The target was a YqcC family protein from Shewanella. Its binding site combined a largely hydrophobic helical surface, running from Trp49 to Ala64 and including the charged Lys57 and Glu63, with loop residues around Ser35 and Pro67.

Target sequence: MPFLATEKLLLALEVELKALGMWSTTAPDEAALTSQVPFACDSMAFEAWLQFILLPKMRLLIEAQMPLPSSIATAPMAEHVWGEAPTYRNLITLLRALDELLTKQAR

The starting binder was a nanobody, numbered here sequentially along its chain, which made most of its contacts through the CDR3 loop.

Starting sequence: QVQLQESGGGSVQAGGSLRLSCVASGSTSSKLDFDWYRQAPGKQRELVAGIDSDGSTNYGDFVKGRFTISRDNAKNTVYLQMDSLKPEDTAVYYCAADILRLPSFPNFYWGHGTQVTVSS

Here is the predicted structure of the unmutated complex.
């Protein structure tokens, strides 16, 4: 059940990132992909982490029918990075919905 | 969903060998990455060995060539061959699975563990 709802949110997230001009055609290098800090914040922008880490991994988890993470706290990070700027309101709303969906399914 | 079940633990004398198995069931695919971890009482959990979906392996420094990880995708099974066992290898050994293993976003699914006891 949560797989379909999660897939819809991931698609909406991708669409919003593209609409904001935040979708890159250049992947991060290997050092960035192997960062051990949360959100790889020492080596890539948060929108790059969403595009190259979160989205691909979540989609593979769904495809493999692996348990989804119960908490990833993407909305607090988004609020830290982008604040209350109206430009990012929809993106932050989608991330909050994703965080809430994943937390709710773990209960 | 995937389920992981370890087996092969037990008691052995120092210098002996054990072979641990972890059977993955459910919607398992050859895209899974597997690790073996261990945890002794009062210690932090530590990586023993890992094997990626492409077959690449890695080992914790303490292993020093004594252990070998392998996988059999036809049986949905990952193995840990443990040779030259020492009393300090005494721990609960856990199988773990992830997909697209990325340190900034880990999502391991864990087995229940199997006890290994090595007596001097």
């Amino acid at each position: 059940m949560p797989f379909l709802a999660t897939e819809k949110l991931l698609l909406a997230l991708e669409v919003e990132l593209k609409a904001l001009g935040m979708w890159s055609t250049t992947a991060p290098d290997e050092a960035a992909l192997t960062s051990q800090v949360p959100f790889a914040c020492d080596s890539m922008a948060f929108e790059a982490w969403l595009q190259f880490i979160l989205l691909p991994k979540m989609r593979l988890l769904i495809e493999a029918q692996m348990p989804l993470p119960s908490s990833i706290a993407t909305a607090p990070m988004a609020e830290h990075v982008w604040g209350e700027a109206p430009t990012y309101r929809n993106l932050i709303t989608l991330l909050r919905a994703l965080d809430e969906l994943l937390t709710k399914q773990a209960r | 969903q995937v389920q992981l079940q370890e087996s092969g633990g037990g008691s052995v004398q120092a210098g002996g060998s054990l072979r641990l198995s972890c059977v993955a069931s459910g919607s398992t695919s050859s895209k899974l990455d597997f690790d073996w971890y261990r945890q002794a009482p009062g210690k932090q959990r530590e990586l023993v060995a890992g094997i990626d979906s492409d077959g690449s392996t890695n080992y914790g420094d303490f292993v020093k060539g004594r252990f070998t990880i392998s996988r059999d995708n036809a049986k949905n099974t990952v193995y840990l061959q443990m040779d030259s066992l020492k009393p300090e290898d005494t721990a609960v050994y856990y199988c773990a699975a992830d997909i697209l293993r990325l340190p900034s976003f880990p999502n391991f699914y864990w087995g229940h563990g199997t006890q290994v006891t090595v007596s001097s």

All structures and binding effects described here were predicted by computation, not measured in a laboratory.

Predicted binding after P103D+Y109L deteriorated sharply. In the starting design, Pro103 rested against target Thr34 and Gln36, and Tyr109 against target Pro67. The variant could not be placed reliably on the target, and neither substitution could be blamed individually.

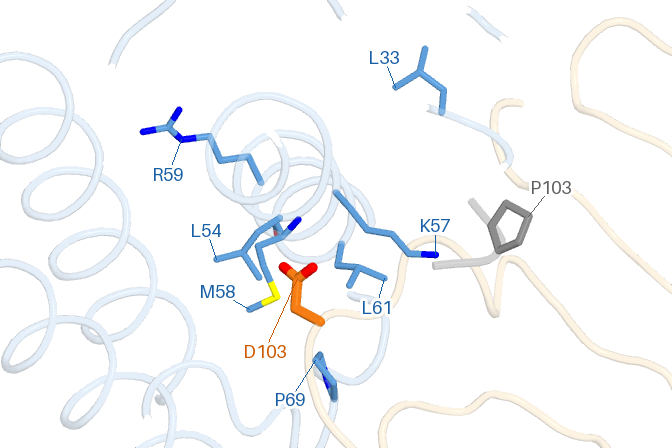
P103D laid onto the earlier pose, with target Leu54, Lys57 and Met58; close-ups show old side chains in gray, new ones in orange and target residues in blue. The close-ups each come from a single predicted structure, whose polar contacts are dashed; the text goes by what most predictions agree on, which may be fewer bonds.

After K31R+Y109L, the binder was predicted to hold the target more tightly than the starting design did. In CDR1, Lys31 had only grazed target Leu60 and Glu63, whereas arginine lay against Leu60 and formed a salt bridge with Glu63. Leu109 kept target Pro67 and added the nonpolar Met66. Either could have helped, and both were carried forward. That leucine was tolerated here cast suspicion on P103D in the previous variant.

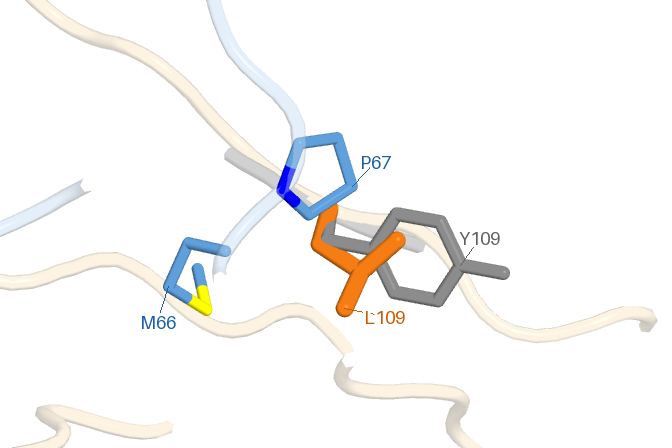
Y109L with target Met66 and Pro67.

Variant D98S+S104R was modelled as a severely compromised binder, with no dependable pose. Asp98 had formed a salt bridge with target Lys57, which neutral serine cannot do. Ser104 had hydrogen-bonded to the target's Ser35 backbone and Trp49 while touching Ala40, a snug setting for a long, charged arginine.

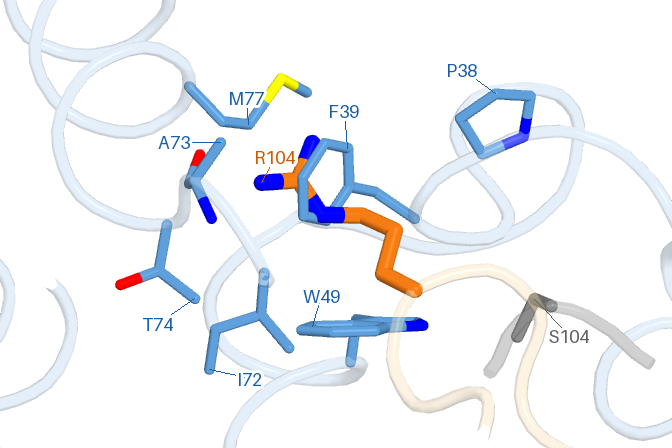
S104R laid onto the earlier pose, with target Phe39, Trp49 and Ile72.

Compared with the best design so far, S27T+S104R was predicted to be far worse, again without a trustworthy pose. In CDR1, Ser27 had hydrogen-bonded to the backbone of target Ala64. Threonine retains a hydroxyl, so the recurring S104R seemed the likelier cause.

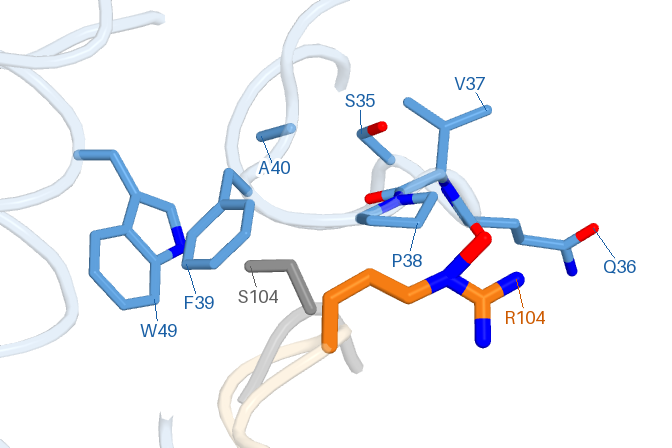
S104R with target Ser35, Ala40 and Trp49.

With L109W applied, expected binding was greatly reduced. Leu109 had fitted against target Met66 and Pro67, but tryptophan left the binding arrangement uncertain. Since tyrosine had also been accommodated here, the larger double ring may have exceeded the available room.

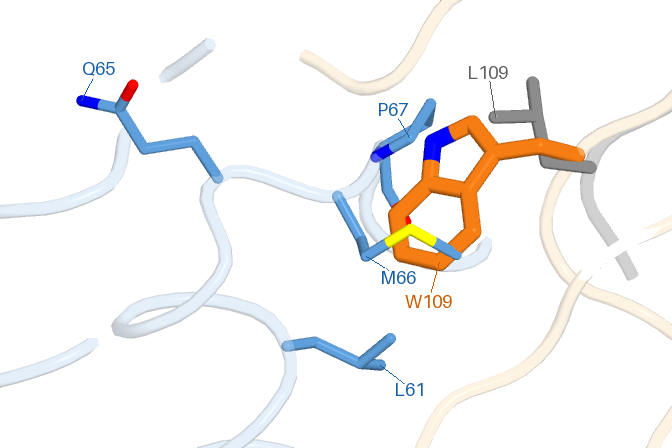
L109W laid onto the earlier pose, with target Met66 and Pro67.

Predicted affinity after S27M+R31W fell steeply. Met27 touched target Ala64 and Met66, and Trp31 touched target Glu63 and Ala64, but the serine's hydrogen bond and the arginine's salt bridge were gone. The binder also lost a backbone hydrogen bond from framework Val2 to target Gln65, and Leu109 parted from target Met66. Nonpolar contact apparently made a poor replacement for these polar links.

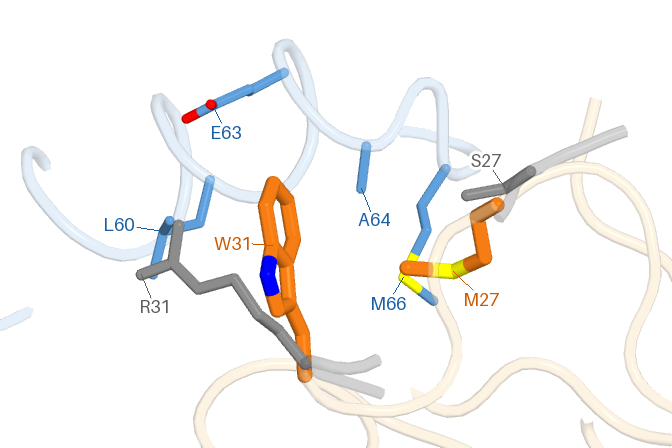
S27M+R31W with target Leu60, Glu63, Ala64 and Met66.

Computed binding after N107W deteriorated. Asn107 had touched target Leu61 and Pro69 and hydrogen-bonded to the Pro67 backbone. Tryptophan lay against the same residues without that bond, which may explain the decline. Nearby, the binder's Phe105 lost its contact with target Ile53 and its backbone hydrogen bond to target Lys57.

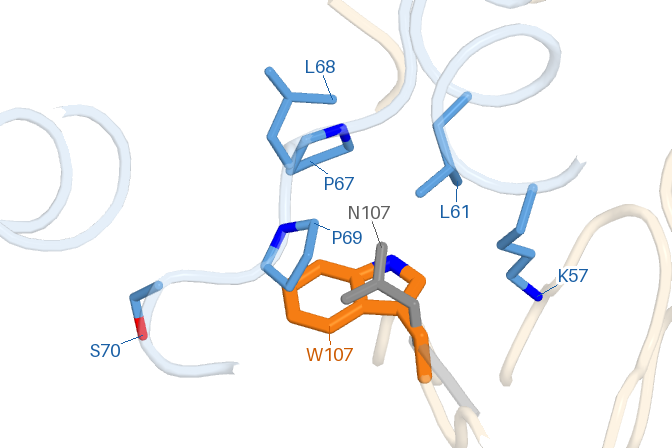
N107W with target Leu61, Pro67 and Pro69.

After F105Y, the binder was expected to hold the target far more loosely than the best design so far. Phe105 sat in a pocket formed by target Trp49, Ile53, Leu54, Lys57, Met58, Pro69 and Ile72. Tyrosine kept these neighbors except Met58. Burying a hydroxyl without a partner is costly, and that probably mattered in so oily a pocket.

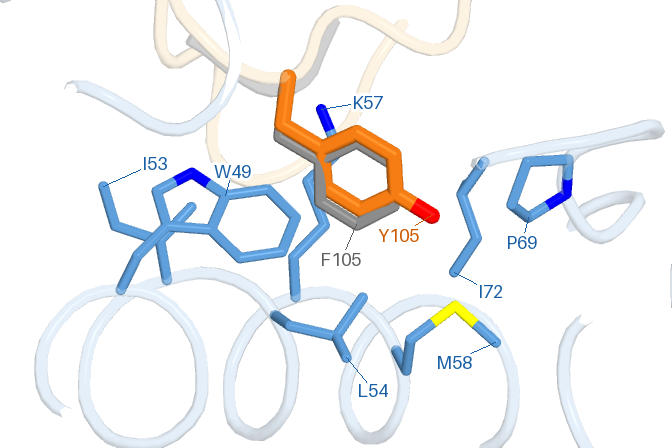
F105Y with target Trp49, Leu54, Met58 and Ile72.

Variant N107Y behaved in the predictions as an improved binder and was carried forward. Tyrosine preserved the asparagine's contacts, including the hydrogen bond to the target's Pro67 backbone, and extended to target Lys57, Met66 and the Pro67 ring. Unlike tryptophan, it added packing while keeping the bond, a plausible reason for the gain. The binder's Phe105 again lost its hydrogen bond to target Lys57, so that loss alone was unlikely to explain N107W.

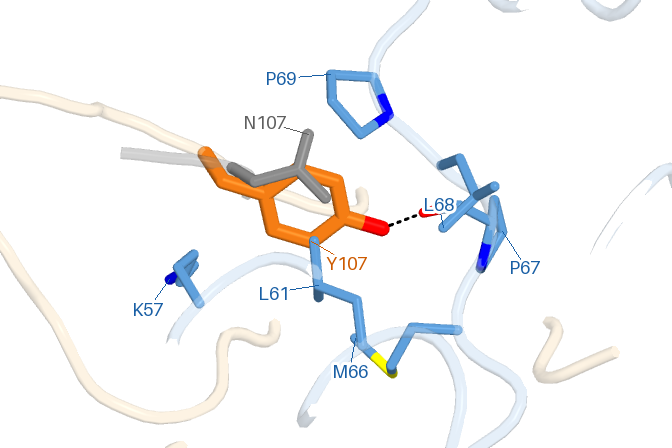
N107Y with target Lys57, Leu61, Met66, Pro67 and Pro69.

Set against the new best design, L32F+F105W was computed to be much worse. In CDR1, Phe32 kept the leucine's contact with target Met66 and added Ala64. Trp105 kept the pocket contacts and added target Ile53, while the binder's Ile99 reached target Met66. These gains did not explain the result, although the larger rings may have strained the fit.

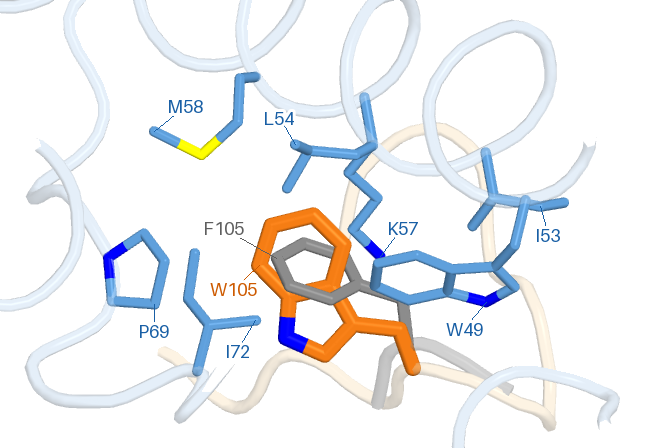
F105W with target Trp49, Ile53, Met58 and Ile72.

With S104Y applied, modelled binding was much weaker. Tyrosine lay against target Leu33 and Ile53, giving up the serine's hydrogen bonds to target Ser35 and Trp49 and its contact with Ala40. The ring seemed too large to sit where serine had.

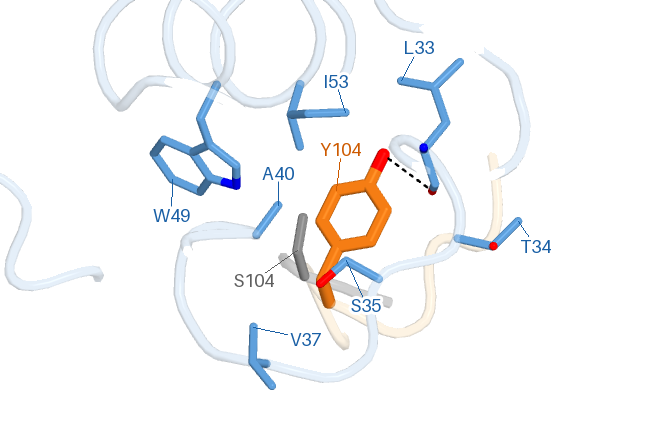
S104Y with target Leu33, Ser35, Trp49 and Ile53.

Predicted affinity after S104F was also greatly reduced. Phenylalanine touched target Leu33, Ser35, Ala40, Trp49 and Ile53 but made neither of the serine's hydrogen bonds, and the binder's Phe105 lost target Met58. Together, the two aromatic variants suggested that small size and hydrogen bonding mattered more here than contact area.

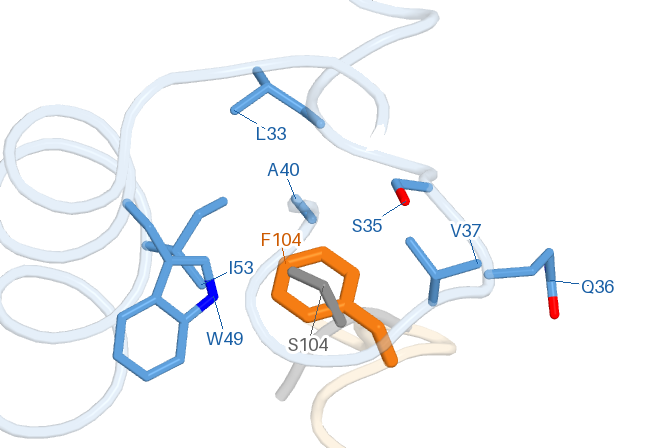
S104F with target Leu33, Ser35, Ala40, Trp49 and Ile53.

Computed binding after P103Y deteriorated badly. Tyrosine kept the proline's contact with target Gln36 but lost Thr34. That seemed a small change for so large an effect. Proline restricts the backbone, however, and may have held CDR3 in shape, which would also fit the result with P103D.

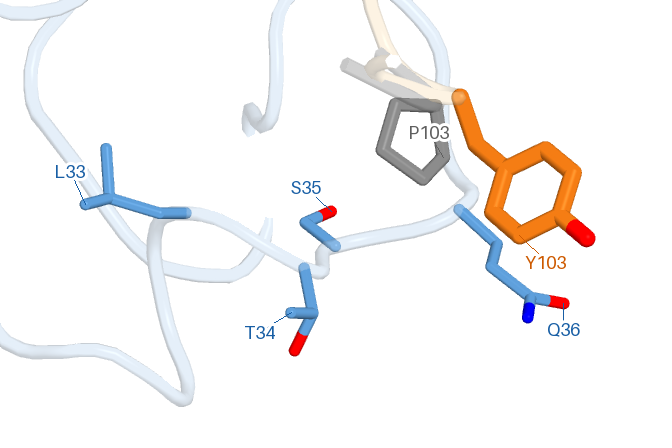
P103Y with target Thr34 and Gln36.

After I99V+S104P, the binder was predicted to grip far more loosely than the best design so far, and no reliable pose emerged. Ile99 had packed against target Leu60 and Leu61, with its backbone bonded to Lys57, and valine has less reach. Proline at 104 lacks both the serine's hydroxyl and its backbone NH, so it probably could not maintain the bonds to target Ser35 and Trp49.

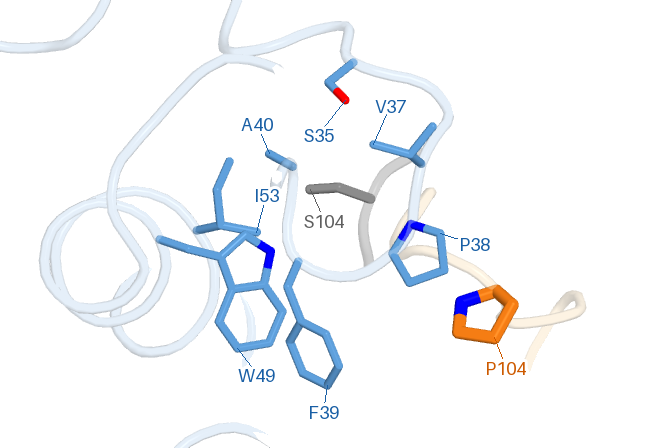
S104P laid onto the earlier pose, with target Ser35, Ala40 and Trp49.

Variant D98P+L100D was modelled as a heavily compromised binder whose placement was uncertain. Proline removed the charge that paired with target Lys57. Aspartate put a charge where Leu100 had covered target Pro56, Lys57 and Leu60, a surface seemingly better suited to a hydrocarbon side chain. Their effects could not be separated.

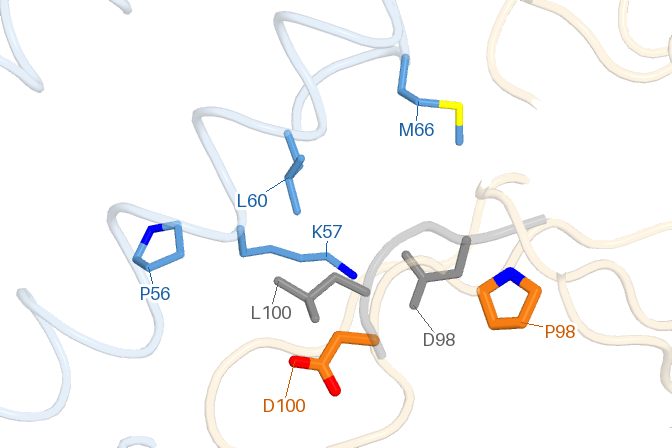
D98P+L100D laid onto the earlier pose, with target Pro56, Lys57 and Leu60.

Relative to the best design so far, S27R+Y107M was predicted to be far worse. Arg27 traded the hydrogen bond to target Ala64 for one to Gln65, and Met107 kept no stable hold on the patch tyrosine had covered. The binder's Phe105 and Phe108 picked up target Leu61, and Phe108 also reached Pro67. However, the links from binder Val2, Phe105 and Leu109 to target Gln65, Leu54 and Pro67, respectively, disappeared, suggesting a wider rearrangement.

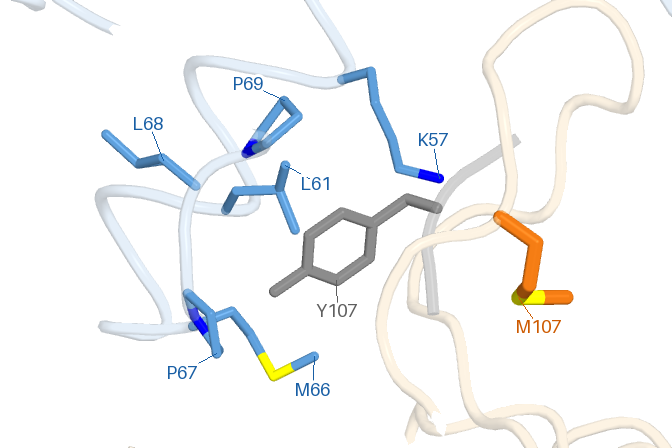
Y107M with target Leu61, Met66, Pro67 and Pro69.

With D98L applied, expected binding dropped steeply, and the pose could not be established. Leucine resembles aspartate in shape but cannot form its salt bridge with target Lys57. This single substitution supported a need for the negative charge, consistent with the paired variants containing serine or proline here.

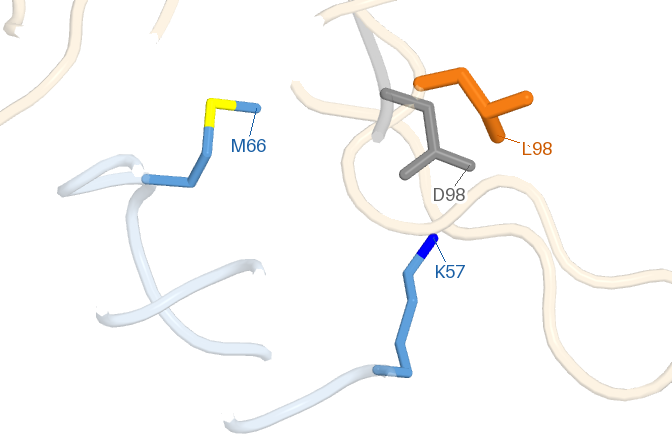
D98L laid onto the earlier pose, with target Lys57 and Met66.

Predicted affinity after L102Y+F108A improved, and both substitutions were kept. Leu102 had touched target Ile53 and Lys57, whereas tyrosine spanned the nonpolar Ile53 and Leu33. The binder's Ser104 also gained contact with target Phe39. Neither phenylalanine nor alanine at 108 touched the target consistently, so any contribution there was probably indirect, and the credit could not be divided.

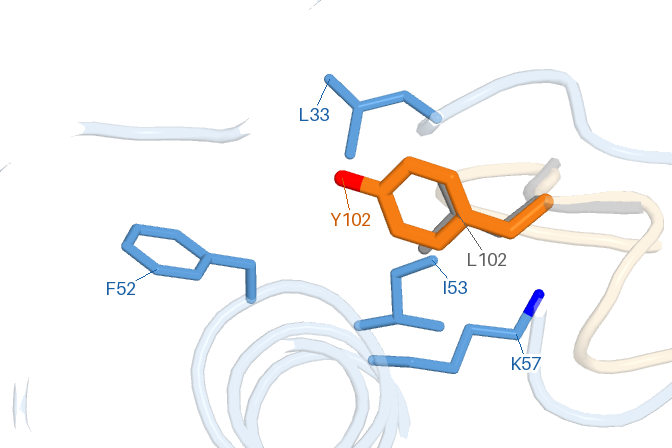
L102Y with target Leu33, Phe52, Ile53 and Lys57.

Computed binding after I99L+Y107N deteriorated greatly. Leu99 preserved the isoleucine's contacts and added target Met66, but Asn107 made no lasting contact, although it had in the starting design. The binder's Gln1 and Val2 also lost their links to target Pro67 and Gln65, respectively. Removing the tyrosine seemed the likelier cause, given its earlier benefit.

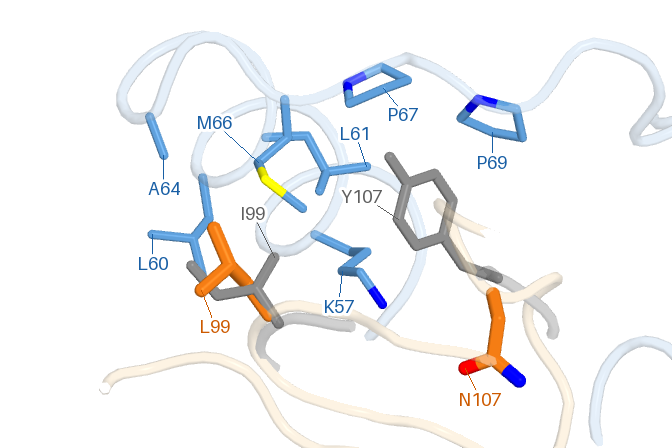
I99L+Y107N with target Leu60, Leu61, Met66, Pro67 and Pro69.

The best design overall carried K31R+L102Y+N107Y+F108A+Y109L. It was predicted to bind far better than the starting nanobody, with a confidently modelled interface.

Final sequence: QVQLQESGGGSVQAGGSLRLSCVASGSTSSRLDFDWYRQAPGKQRELVAGIDSDGSTNYGDFVKGRFTISRDNAKNTVYLQMDSLKPEDTAVYYCAADILRYPSFPYALWGHGTQVTVSS

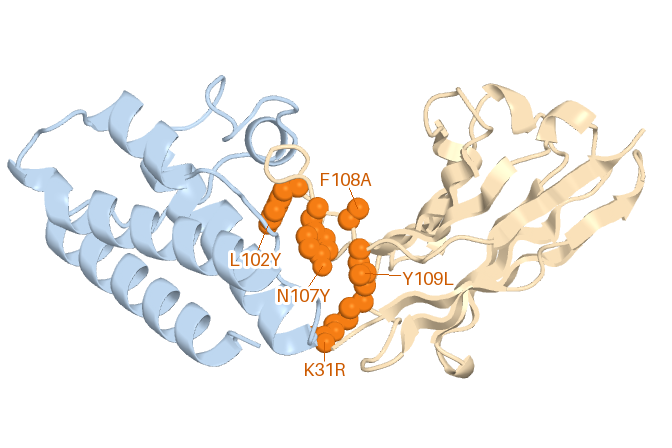
The final complex, with the target in pale blue, the binder in pale orange and side chains that differ from the start as orange spheres.

For this target, the predictions favored a CDR3 with Phe105 in the hydrophobic pocket, an acidic Asp98 facing target Lys57, a small hydrogen-bonding Ser104 beside target Ser35 and Trp49, and proline at 103. They also favored Tyr107, which combined packing with a hydrogen bond to the target's Pro67 backbone. The aliphatic Ile99 and Leu100 remained against the target helix. With less certainty, because the evidence came from paired substitutions, they favored Arg31 opposite target Glu63, Ser27 at target Ala64, Tyr102 over target Leu33 and Ile53, and Leu109 against target Met66 and Pro67. They argued against removing the charge at binder position 98, adding bulk at 103 or 104, placing a hydroxyl at 105, and introducing tryptophan at 107 or 109. Extra contact was generally disfavored when it came at the expense of a side chain's hydrogen bond or salt bridge.